The target is a Roadblock/LC7 domain-containing protein from an Armatimonadota bacterium, and the sequence used here may represent just one domain of it.

Target sequence: MEVSVLEAISRMLHIAVEEQGSTLYVQVGDGTEVILRGEESERRILKGPQRVFDQLRSRLLHMARLPAHDPSITREGEILYLVDGQMHTFLFRETRSLLDSRSRLLTLRCLTVE

The site was a surface of β-strands and adjoining loops, and the binder was an antibody Fv.

Starting design: VH: EVKLLESGPGLVQPSQTLSLTCTVSGFSLTSNSVSWVRQPPGKGLEWIAAILSDGREKYNSALKSRLSINRDTSKSQVFLKMNSLQTEDTAIYFCTRLLGVITLDYWGPGTMVTVSS VL: DIQMTQSPPSLSASLGDKVTITCQASQDIDRLLAWYQQKPGKAPRQLIRYANDLVLGTPSRFSGSGSGRDFSFSISNVASEDIASYYCLQTLTLMTFGAGTKLEIK

Modelled complex:
Amino acid sequence: MEVSVLEAISRMLHIAVEEQGSTLYVQVGDGTEVILRGEESERRILKGPQRVFDQLRSRLLHMARLPAHDPSITREGEILYLVDGQMHTFLFRETRSLLDSRSRLLTLRCLTVE
Amino acid sequence: EVKLLESGPGLVQPSQTLSLTCTVSGFSLTSNSVSWVRQPPGKGLEWIAAILSDGREKYNSALKSRLSINRDTSKSQVFLKMNSLQTEDTAIYFCTRLLGVITLDYWGPGTMVTVSS
Amino acid sequence: DIQMTQSPPSLSASLGDKVTITCQASQDIDRLLAWYQQKPGKAPRQLIRYANDLVLGTPSRFSGSGSGRDFSFSISNVASEDIASYYCLQTLTLMTFGAGTKLEIK
């Protein structure tokens, strides 16, 4: 069963607010996975078809105000998003490796001012 | 909890073939890549091979002709084979998780391999 | 293939000192460099990724900097538990460790 890209992003960002200090990883394995990683453990919070990865990536790049095409190995941007009536800032990072020209690792972390 | 555990023969004779197994838990081999790193006694770390989450194989260029890496995803195992062993191949062999093909974040305790007549 | 030149090969420091270790890549590797600590008889432990991003649980006295080809790793206020060997690792194309730096405390 597919979850819309917007629903997936909303769920990810809500979890990032609830679990501050943890990092969300969006990656491709056997399909698209979203992994929440804390200090000593991790858990998969979303799983979907492989085609969903490009959709998530495209939306997250747009939200972070990053261009779709960029030769940089590591790119970062900030995402502003309303969660439970409060505006939160998230650090988005995209990293690629020349080991696999298709591979992208996307990460999201809630930036706390506290 | 992510864990990796190496197993191997311990002692092997020169010219023989080394076979090592890495058993993983806490993640799927189709989700993350696994890498092998070795360390000769008293010396530094040397990356030797990786198998990516989609099954593609990567090798240290200096060792590539003697190496093969493969896996059984249903058993959560990664295998390393190294041919034509020499005494210089004596080392602790570690398996480690290669997250997103970008970083080595979890390591096994390592297994000692001694190549001696 | 990318070579990593790490220096110095060994350091001797007093408690409370600041020490700095460097790695130089043979080509631009962006920020795809990590730093590892290895205590005797143990597996390496990742301290820093993306050149300057402390892994959760890494004490704040550790820091990293650099991008491109030149990278530094520093320990401020060196403590006895910092006795270890330290390695950089590039992961842009294949993987290459620096030769390592052994830190001893006087």
């Amino acid at each position: 069963m597919e979850v819309s890209v917007l629903e997936a992003i909303s769920r990810m960002l809500h979890i990032a607010v609830e679990e501050q200090g943890s990092t969300l990883y969006v990656q491709v394995g056997d399909g698209t996975e979203v992994i929440l990683r804390g200090e000593e453990s991790e858990r998969r919070i979303l799983k979907g078809p492989q085609r969903v990865f490009d959709q998530l990536r495209s939306r997250l790049l747009h939200m972070a105000r990053l261009p779709a095409h960029d030769p940089s190995i590591t790119r970062e941007g900030e995402i502003l998003y309303l969660v439970d009536g409060q505006m939160h800032t998230f650090l988005f990072r995209e990293t690629r490796s020349l080991l696999d020209s298709r591979s992208r690792l996307l990460t999201l972390r809630c930036l706390t001012v506290e | 909890e992510v864990k990796l555990l190496e197993s191997g023969p311990g002692l092997v004779q020169p010219s023989q073939t080394l076979s090592l197994t890495c058993t993983v838990s806490g993640f799927s081999l189709t989700s993350n890549s696994v890498s092998w790193v070795r360390q000769p006694p008293g010396k530094g770390l040397e990356w030797i091979a990786a198998i990516l989450s989609d099954g593609r194989e990567k090798y240290n260029s200096a060792l590539k002709s003697r190496l093969s890496i493969n896996r059984d995803t249903s058993k959560s195992q990664v295998f390393l084979k190294m041919n034509s062993l020499q005494t210089e191949d004596t080392a602790i062999y570690f398996c480690t998780r290669l997250l997103g093909v970008i970083t080595l974040d979890y390591w096994g305790p390592g297994t000692m391999v001694t190549v001696s007549s | 293939d990318i070579q990593m030149t790490q220096s110095p090969p060994s350091l001797s420091a007093s408690l409370g000192d600041k020490v700095t270790i460097t790695c130089q890549a043979s080509q631009d590797i962006d920020r795809l460099l990590a730093w590892y600590q290895q205590k005797p008889g143990k597996a390496p432990r990742q301290l820093i990724r993306y050149a300057n991003d402390l892994v959760l649980g890494t004490p704040s006295r550790f820091s990293g900097s650099g991008s491109g080809r030149d990278f530094s790793f520093s320990i401020s206020n060196v403590a006895s538990e910092d006795i270890a060997s330290y390695y950089c690792l590039q992961t842009l194309t294949l993987m290459t460790f620096g030769a390592g730096t052994k830190l001893e405390i006087k």

The strands presented target Y25, T95 and L105 among charged residues such as R37, E42, E76 and R93, while a loop offered S97, L98, L99 and D100. Antibody residues are marked VH or VL and numbered sequentially along each chain. All structures and outcomes described here came from computational prediction, and real binding may differ. Each variant was made from, and compared with, the best design so far, called the parent.

## Variant 1: CDR-H3 and two VL loops

VH R97D with VL D30L/L56M was predicted to impair binding. In the parent, VH R97 formed a salt bridge with target E42, despite lying near target R37, while VL D30 rested against target I73 and VL L56 against target E39. The variant could not be placed reliably on the target. An aspartate facing E42 may have turned attraction into repulsion, but any of the three changes could have contributed.

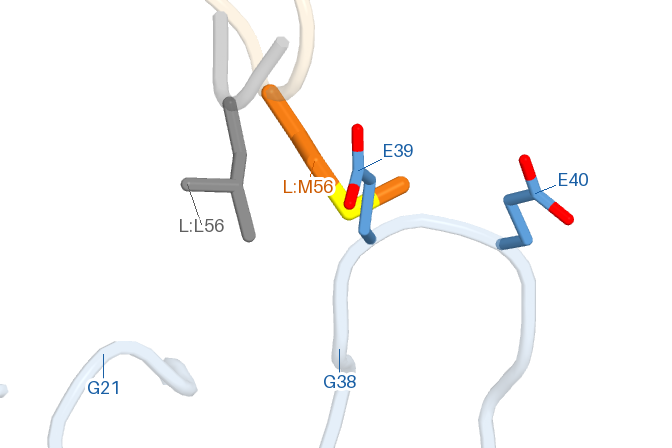
VL L56M is laid onto the parent's pose near target G38, E39 and E40, with the old side chain gray, the new one orange and target residues blue. Only one of the repeated predictions is pictured each time, with dashes for its possible hydrogen bonds; the description keeps to bonds found in a majority of the models.

## Variant 2: The aspartate in CDR-H3

VH D105W with VL D30S/L56K gave a large predicted loss. VH D105 had lain against target R37 and paired with its charge, which tryptophan cannot do. The VL changes altered the neighbors of target I73 and E39. No dependable binding geometry emerged, so the broken ion pair remained only a plausible cause.

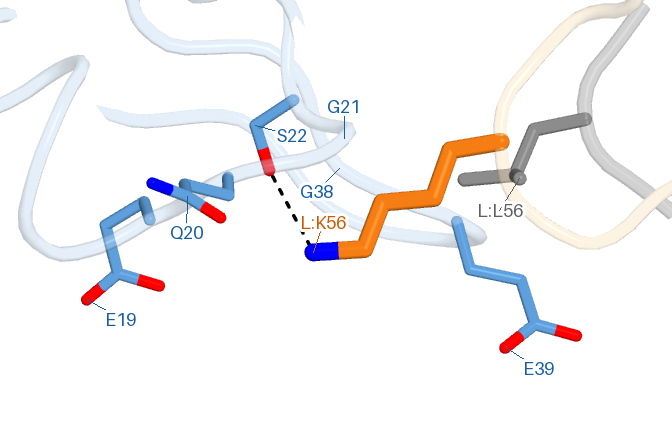
VL L56K is shown with target G21, G38 and E39.

## Variant 3: Branched side chains in the third CDRs

VH L99V with VL T91I left the ranking essentially unchanged. The shorter valine gave up the leucine's contact with target Y25 and only grazed target Q27 and V28. VL I91 kept the backbone hydrogen bond to target S97 and added nonpolar contact with target L99. Nearby, VH V101 gained packing but lost its own hydrogen bond to S97, and VH I102 left target T95 and L105. These gains and losses may have cancelled, and the parent was kept.

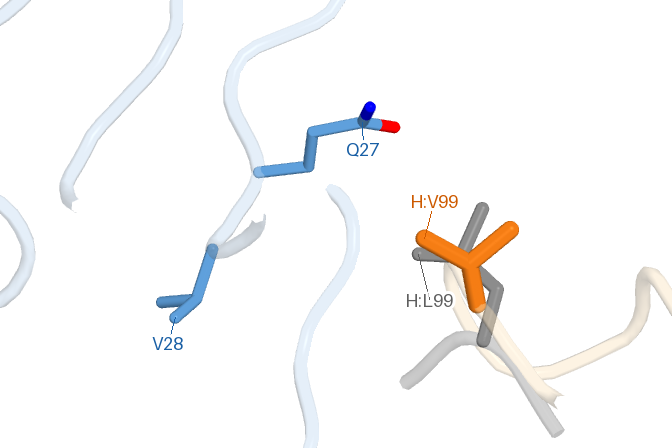
VH L99V is shown near target Q27 and V28, with the parent laid onto the new pose.

## Variant 4: Two acidic positions

VH D105L with VL D53E/L94T ranked lower. Leucine removed the charge that had paired with target R37. Glutamate preserved the charge that had paired with target R93, and VL L94 had made only marginal contact with target L99. The model left the new interface unresolved. Since both variants lacking VH D105 had lost ground, its salt bridge was a reasonable suspect, although neither tested it alone.

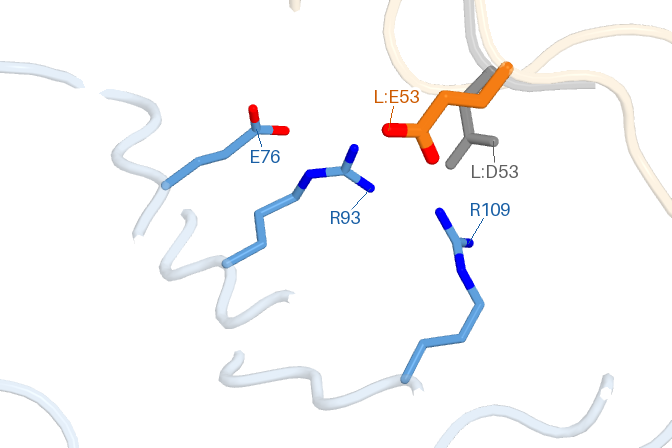
VL D53E is laid onto the parent's pose beside target E76, R93 and R109.

## Variant 5: A charge in CDR-L3

VL L92D alone was expected to hurt binding. The leucine had nestled against target I73 and L98, while its backbone hydrogen-bonded to target S97 and L98. With aspartate, no convincing pose was found. A carboxylate is costly to strip of water and fits poorly between aliphatic side chains, so it probably disturbed the packing that supported those backbone bonds.

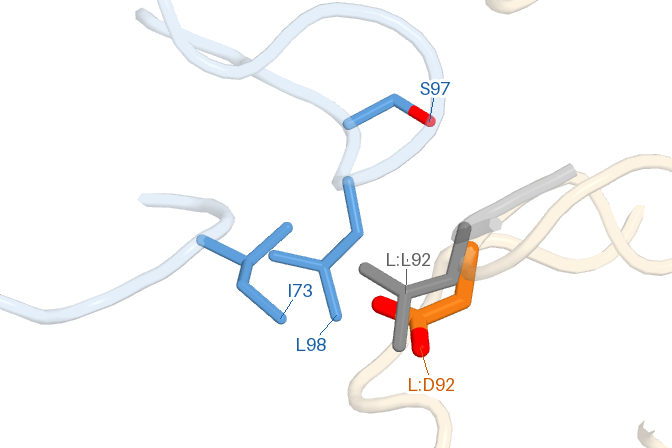
VL L92D is shown with target I73, S97 and L98.

## Variant 6: Aromatic residues in CDR-H2

VH L52F/R56Y with VL D30S ranked much lower. VH L52 had just brushed target L99 and D100, and VH R56 had formed a salt bridge with D100. The variant's placement was uncertain. Two rings may have crowded the target loop, but the simultaneous change beside target I73 prevented any firm attribution.

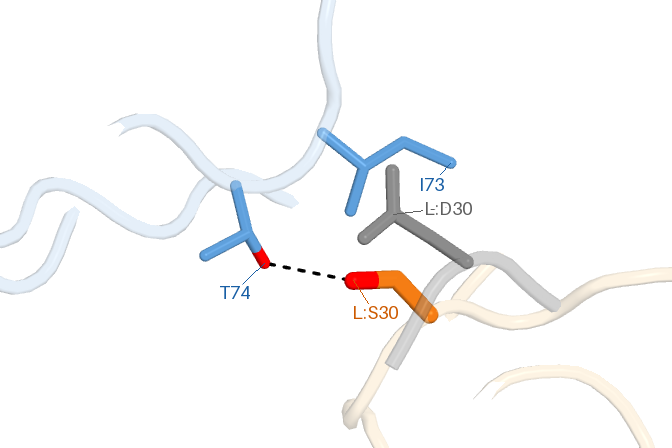
VL D30S is shown with target I73 and T74.

## Variant 7: Arginine to lysine

VH R56K made no appreciable difference to predicted binding. Arginine had paired with target D100 while sitting close to the like-charged target R102, whereas lysine made no persistent contact. The pose shifted, bringing VL M95 against target L99 and costing CDR-H3 contacts with target S97 and T95. The salt bridge therefore seemed dispensable, perhaps because repulsion from R102 offset it. The parent stayed in place.

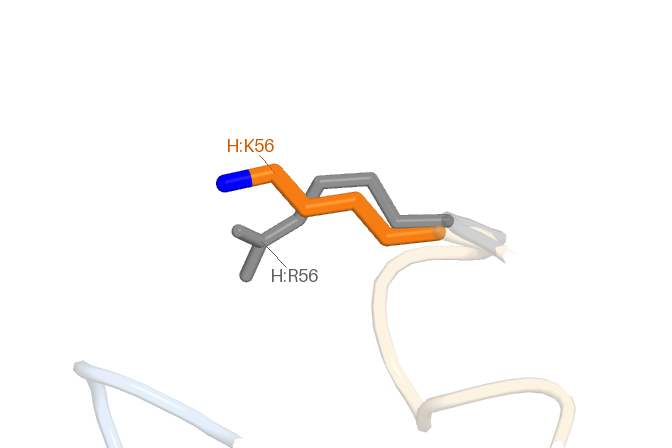
VH R56K is shown with the parent laid onto the new pose and no target residue close enough to draw.

## Variant 8: Leucine in CDR-L1

VL D30L by itself produced a large predicted loss. The aspartate had packed against target I73, seemingly a good neighbor for leucine, yet the variant had no well-defined pose. That contact did not explain the result. The aspartate may have helped shape its loop or served a polar role that leucine could not fill.

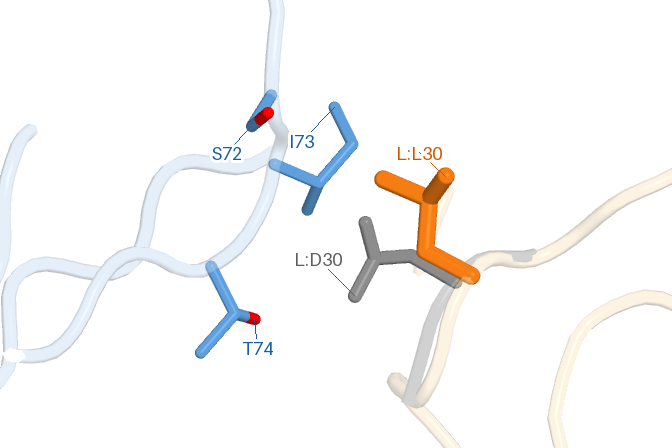
VL D30L is laid onto the parent's pose next to target S72, I73 and T74.

## Variant 9: Charge reversal in CDR-L1

VL R31D was predicted to impair binding. The arginine had formed a salt bridge with target E76, and after the change the model could not settle on an orientation. The simplest reading was that a short, negative side chain both lost the ion pair and repelled the glutamate.

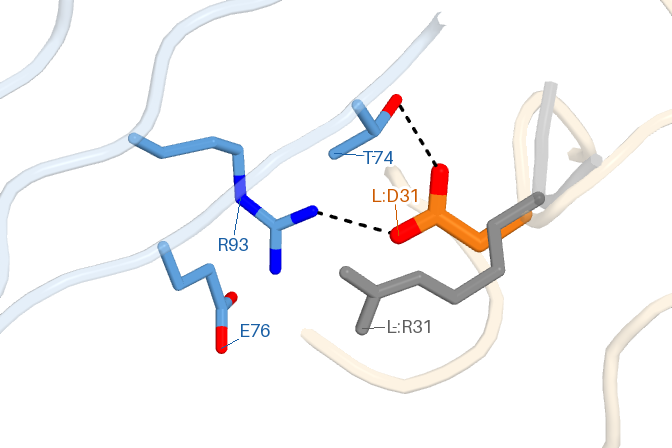
VL R31D is shown with target T74, E76 and R93.

## Variant 10: The lysine in CDR-H2

VH K58F was expected to hurt binding severely. Lysine had done two jobs at target L99, packing against the residue and hydrogen-bonding to its backbone. No trustworthy complex was obtained with phenylalanine. A ring can supply nonpolar surface but lacks the donor group and flexibility of lysine, which probably mattered here.

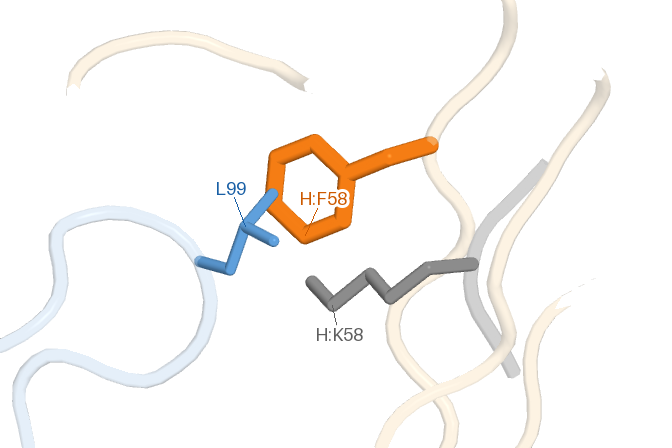
VH K58F is shown beside target L99.

## Variant 11: Changes in three loops

VH N32F/L99P with VL D30L ranked far below the parent. VH N32 had only skimmed target Q27, VH L99 had packed against target Y25, and VL D30 against target I73. The new contacts could not be established. Proline may have distorted CDR-H3, but D30L had already caused a large loss alone, so little could be learned about the VH changes.

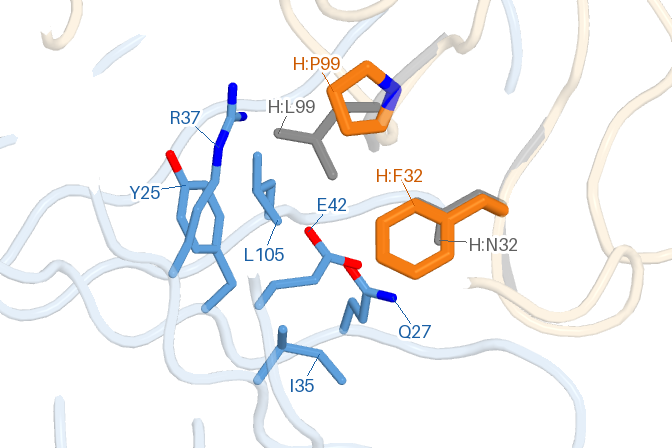
VH N32F/L99P is laid onto the parent's pose near target Y25, Q27, I35 and R37.

## Variant 12: The tyrosine in CDR-H3

VH Y106F gave a predicted gain. Tyrosine had packed against target R37, and phenylalanine kept that contact while adding one with target E40. Aromatic faces suit arginine, and removing a hydroxyl that had no hydrogen bond to the target may have let the ring sit more snugly. This variant became the parent.

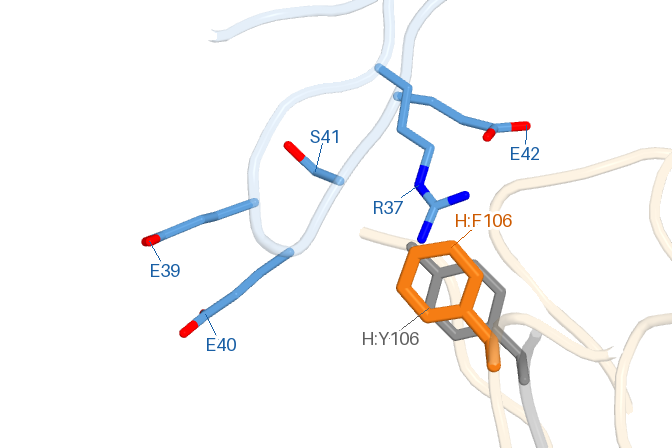
VH Y106F is shown with target R37, E40 and E42.

## Variant 13: CDR-L1 and the VL framework

VL L32V/R49F ranked level with the parent. Position 32 exchanged contact with target I73 for contact with target T95. The framework arginine had hydrogen-bonded to target Y25 but lay near the like-charged target R37, and phenylalanine made no lasting contact. Relief of repulsion may have balanced the lost bond. Elsewhere, VH V101 reached target S103, while VH F106 left target E40. Neither change was retained.

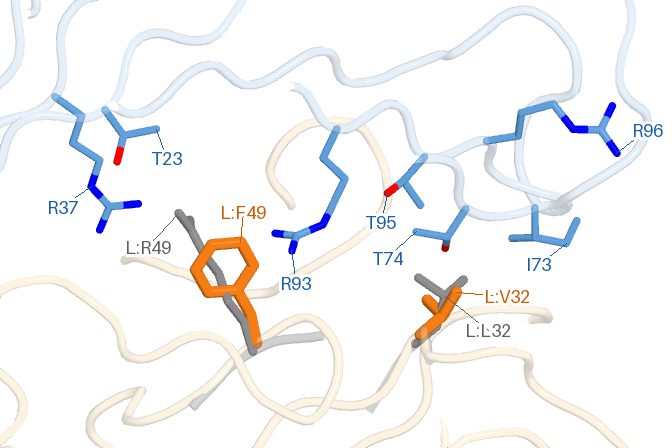
VL L32V/R49F is shown with target R37, I73, R93 and T95.

## Variant 14: Larger side chains in VH

VH S33R/F106W was predicted to improve binding greatly. Serine 33 had made no stable contact with the target. Arginine reached across to form a salt bridge with target D30 and hydrogen bonds to that residue's backbone and to target Q27. Tryptophan kept the packing against target R37 and E40, extended it to target S41, and hydrogen-bonded to target E42, as its indole NH allows.

VH S53 also gained hydrogen bonds to target D30. The bond to target E33 passed from VH S31 to VH N32, and VL D53 lost an ion pair with target R109. Both new side chains plausibly helped by supplying donors to acidic partners, though their shares could not be separated. Both were carried forward.

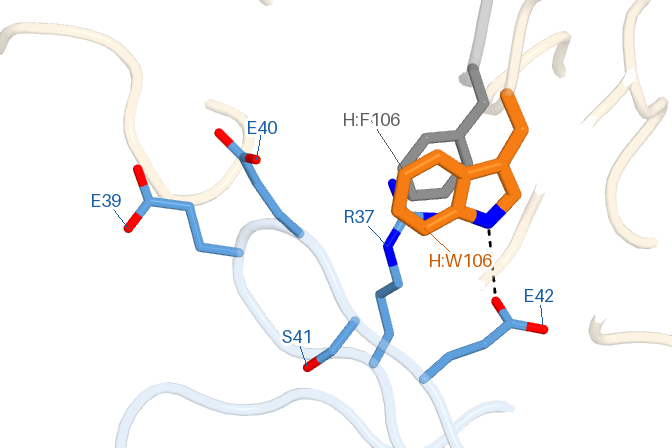
VH F106W is shown with target R37, E40, S41 and E42.

## Variant 15: Methionine in CDR-L2

VL Y50M had a roughly neutral predicted effect. Tyrosine had packed against target R93 and T95 and hydrogen-bonded to T95. Methionine lost the bond but kept both packing contacts and added target T74, suggesting that a flexible nonpolar chain could cover this patch about as well. The parent kept its tyrosine.

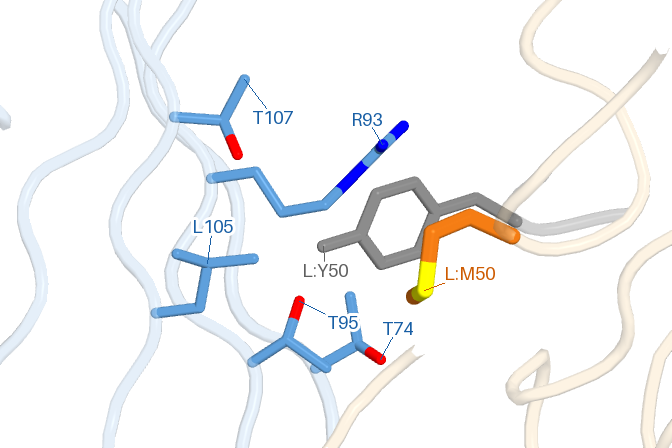
VL Y50M is shown with target T74, R93 and T95.

## Variant 16: The middle of CDR-H3 and two VL loops

VH V101L with VL D30R/Y50F brought a steep predicted loss. VH V101 had touched target L99 and made a backbone hydrogen bond to target S97, whereas leucine lay against target T95, S103 and L105. VL R30 still touched target I73 but lacked the hydrogen bond that the aspartate made to target T74 in this parent. VL F50 moved from target R93 and T95 to L105.

The pose shifted, and VH hydrogen bonds to target Q27 and E33 disappeared. New nonpolar contacts apparently could not offset the lost polar ones, though no single change could be blamed.

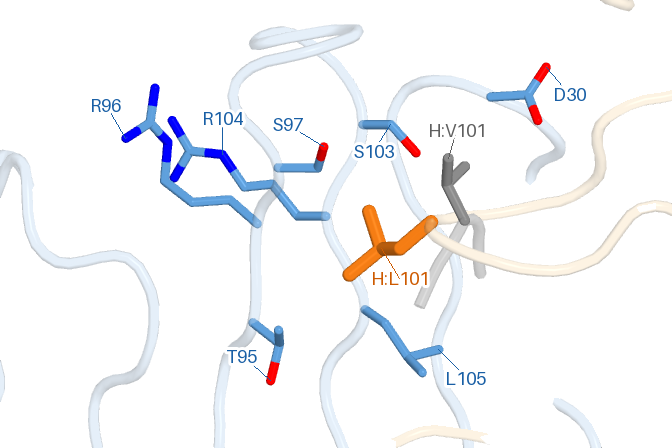
VH V101L is shown with target T95, S97, S103 and L105.

## Variant 17: CDR-L2 and CDR-L3

VL D53E/T93D/L94I ranked higher. Aspartate 53 had paired with target R93 alone, while the longer glutamate bridged both R93 and R109. VL D93 packed against target L98, which threonine had only grazed, and position 94 remained at the margin of target L99. VH R33 and L52 also gained packing against target D30. The double salt bridge was an appealing explanation, but D53E was never tested alone and had also appeared in the lower-ranked variant 4. All three changes were kept.

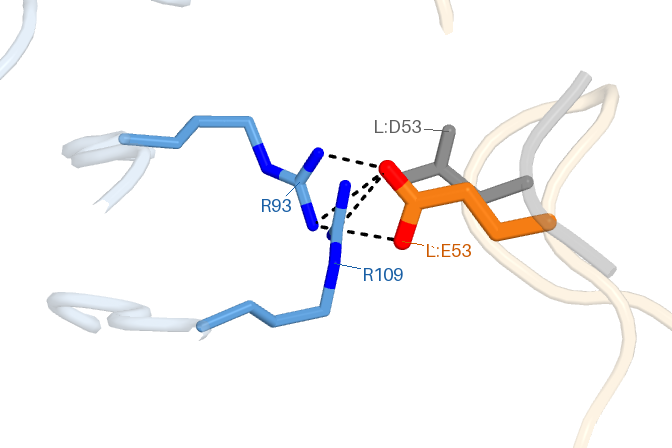
VL D53E is shown with target R93 and R109.

## The resulting design

Variant 17 was the best overall, carrying VH S33R/Y106W and VL D53E/T93D/L94I relative to the start. It ranked far higher than the starting design, and its interface was predicted with confidence.

Final design: VH: EVKLLESGPGLVQPSQTLSLTCTVSGFSLTSNRVSWVRQPPGKGLEWIAAILSDGREKYNSALKSRLSINRDTSKSQVFLKMNSLQTEDTAIYFCTRLLGVITLDWWGPGTMVTVSS VL: DIQMTQSPPSLSASLGDKVTITCQASQDIDRLLAWYQQKPGKAPRQLIRYANELVLGTPSRFSGSGSGRDFSFSISNVASEDIASYYCLQTLDIMTFGAGTKLEIK

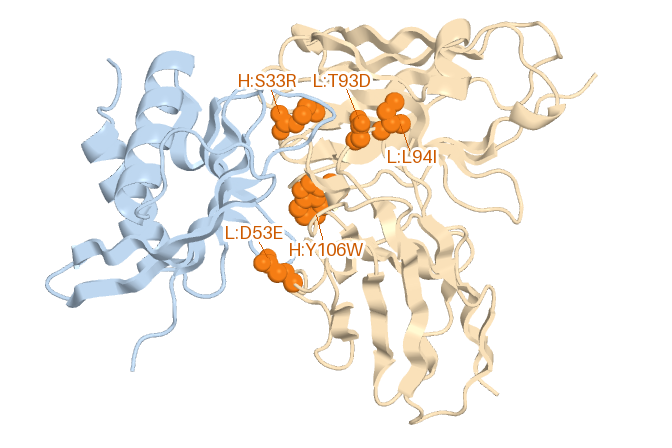
The whole final complex is shown with the target pale blue, the binder pale orange and the side chains that differ from the start as orange spheres.

## What the target wants from a binder

The predictions favored nonpolar packing surrounded by well-matched charges and hydrogen bonds. VH V101, VH I102 and VL L92 covered target T95, L105, I73 and the S97–L99 loop, with backbone hydrogen bonds securing the loop. Single changes supported keeping a nonpolar residue at VL 92, lysine at VH 58 for the target L99 backbone, a positive charge at VL 31 for target E76, and aspartate at VL 30 beside target I73 and T74.

The gains came with an aromatic residue at VH 106 against target R37, arginine at VH 33 for target D30 and Q27, and glutamate at VL 53 for target R93 and R109. Tryptophan at VH 106 and the latter two residues were favored only in combination with other changes. Grouped changes also argued, less firmly, for preserving the ion pairs of VH D105 with target R37 and VH R97 with target E42.

The model tolerated VH R56K and VL Y50M, and the paired changes VL L32V/R49F and VH L99V with VL T91I. It disfavored a carboxylate at VL 92, charge reversal opposite target E76, and purely nonpolar replacements for VH K58 or VL D30, even where a hydrophobic neighbor made them look suitable.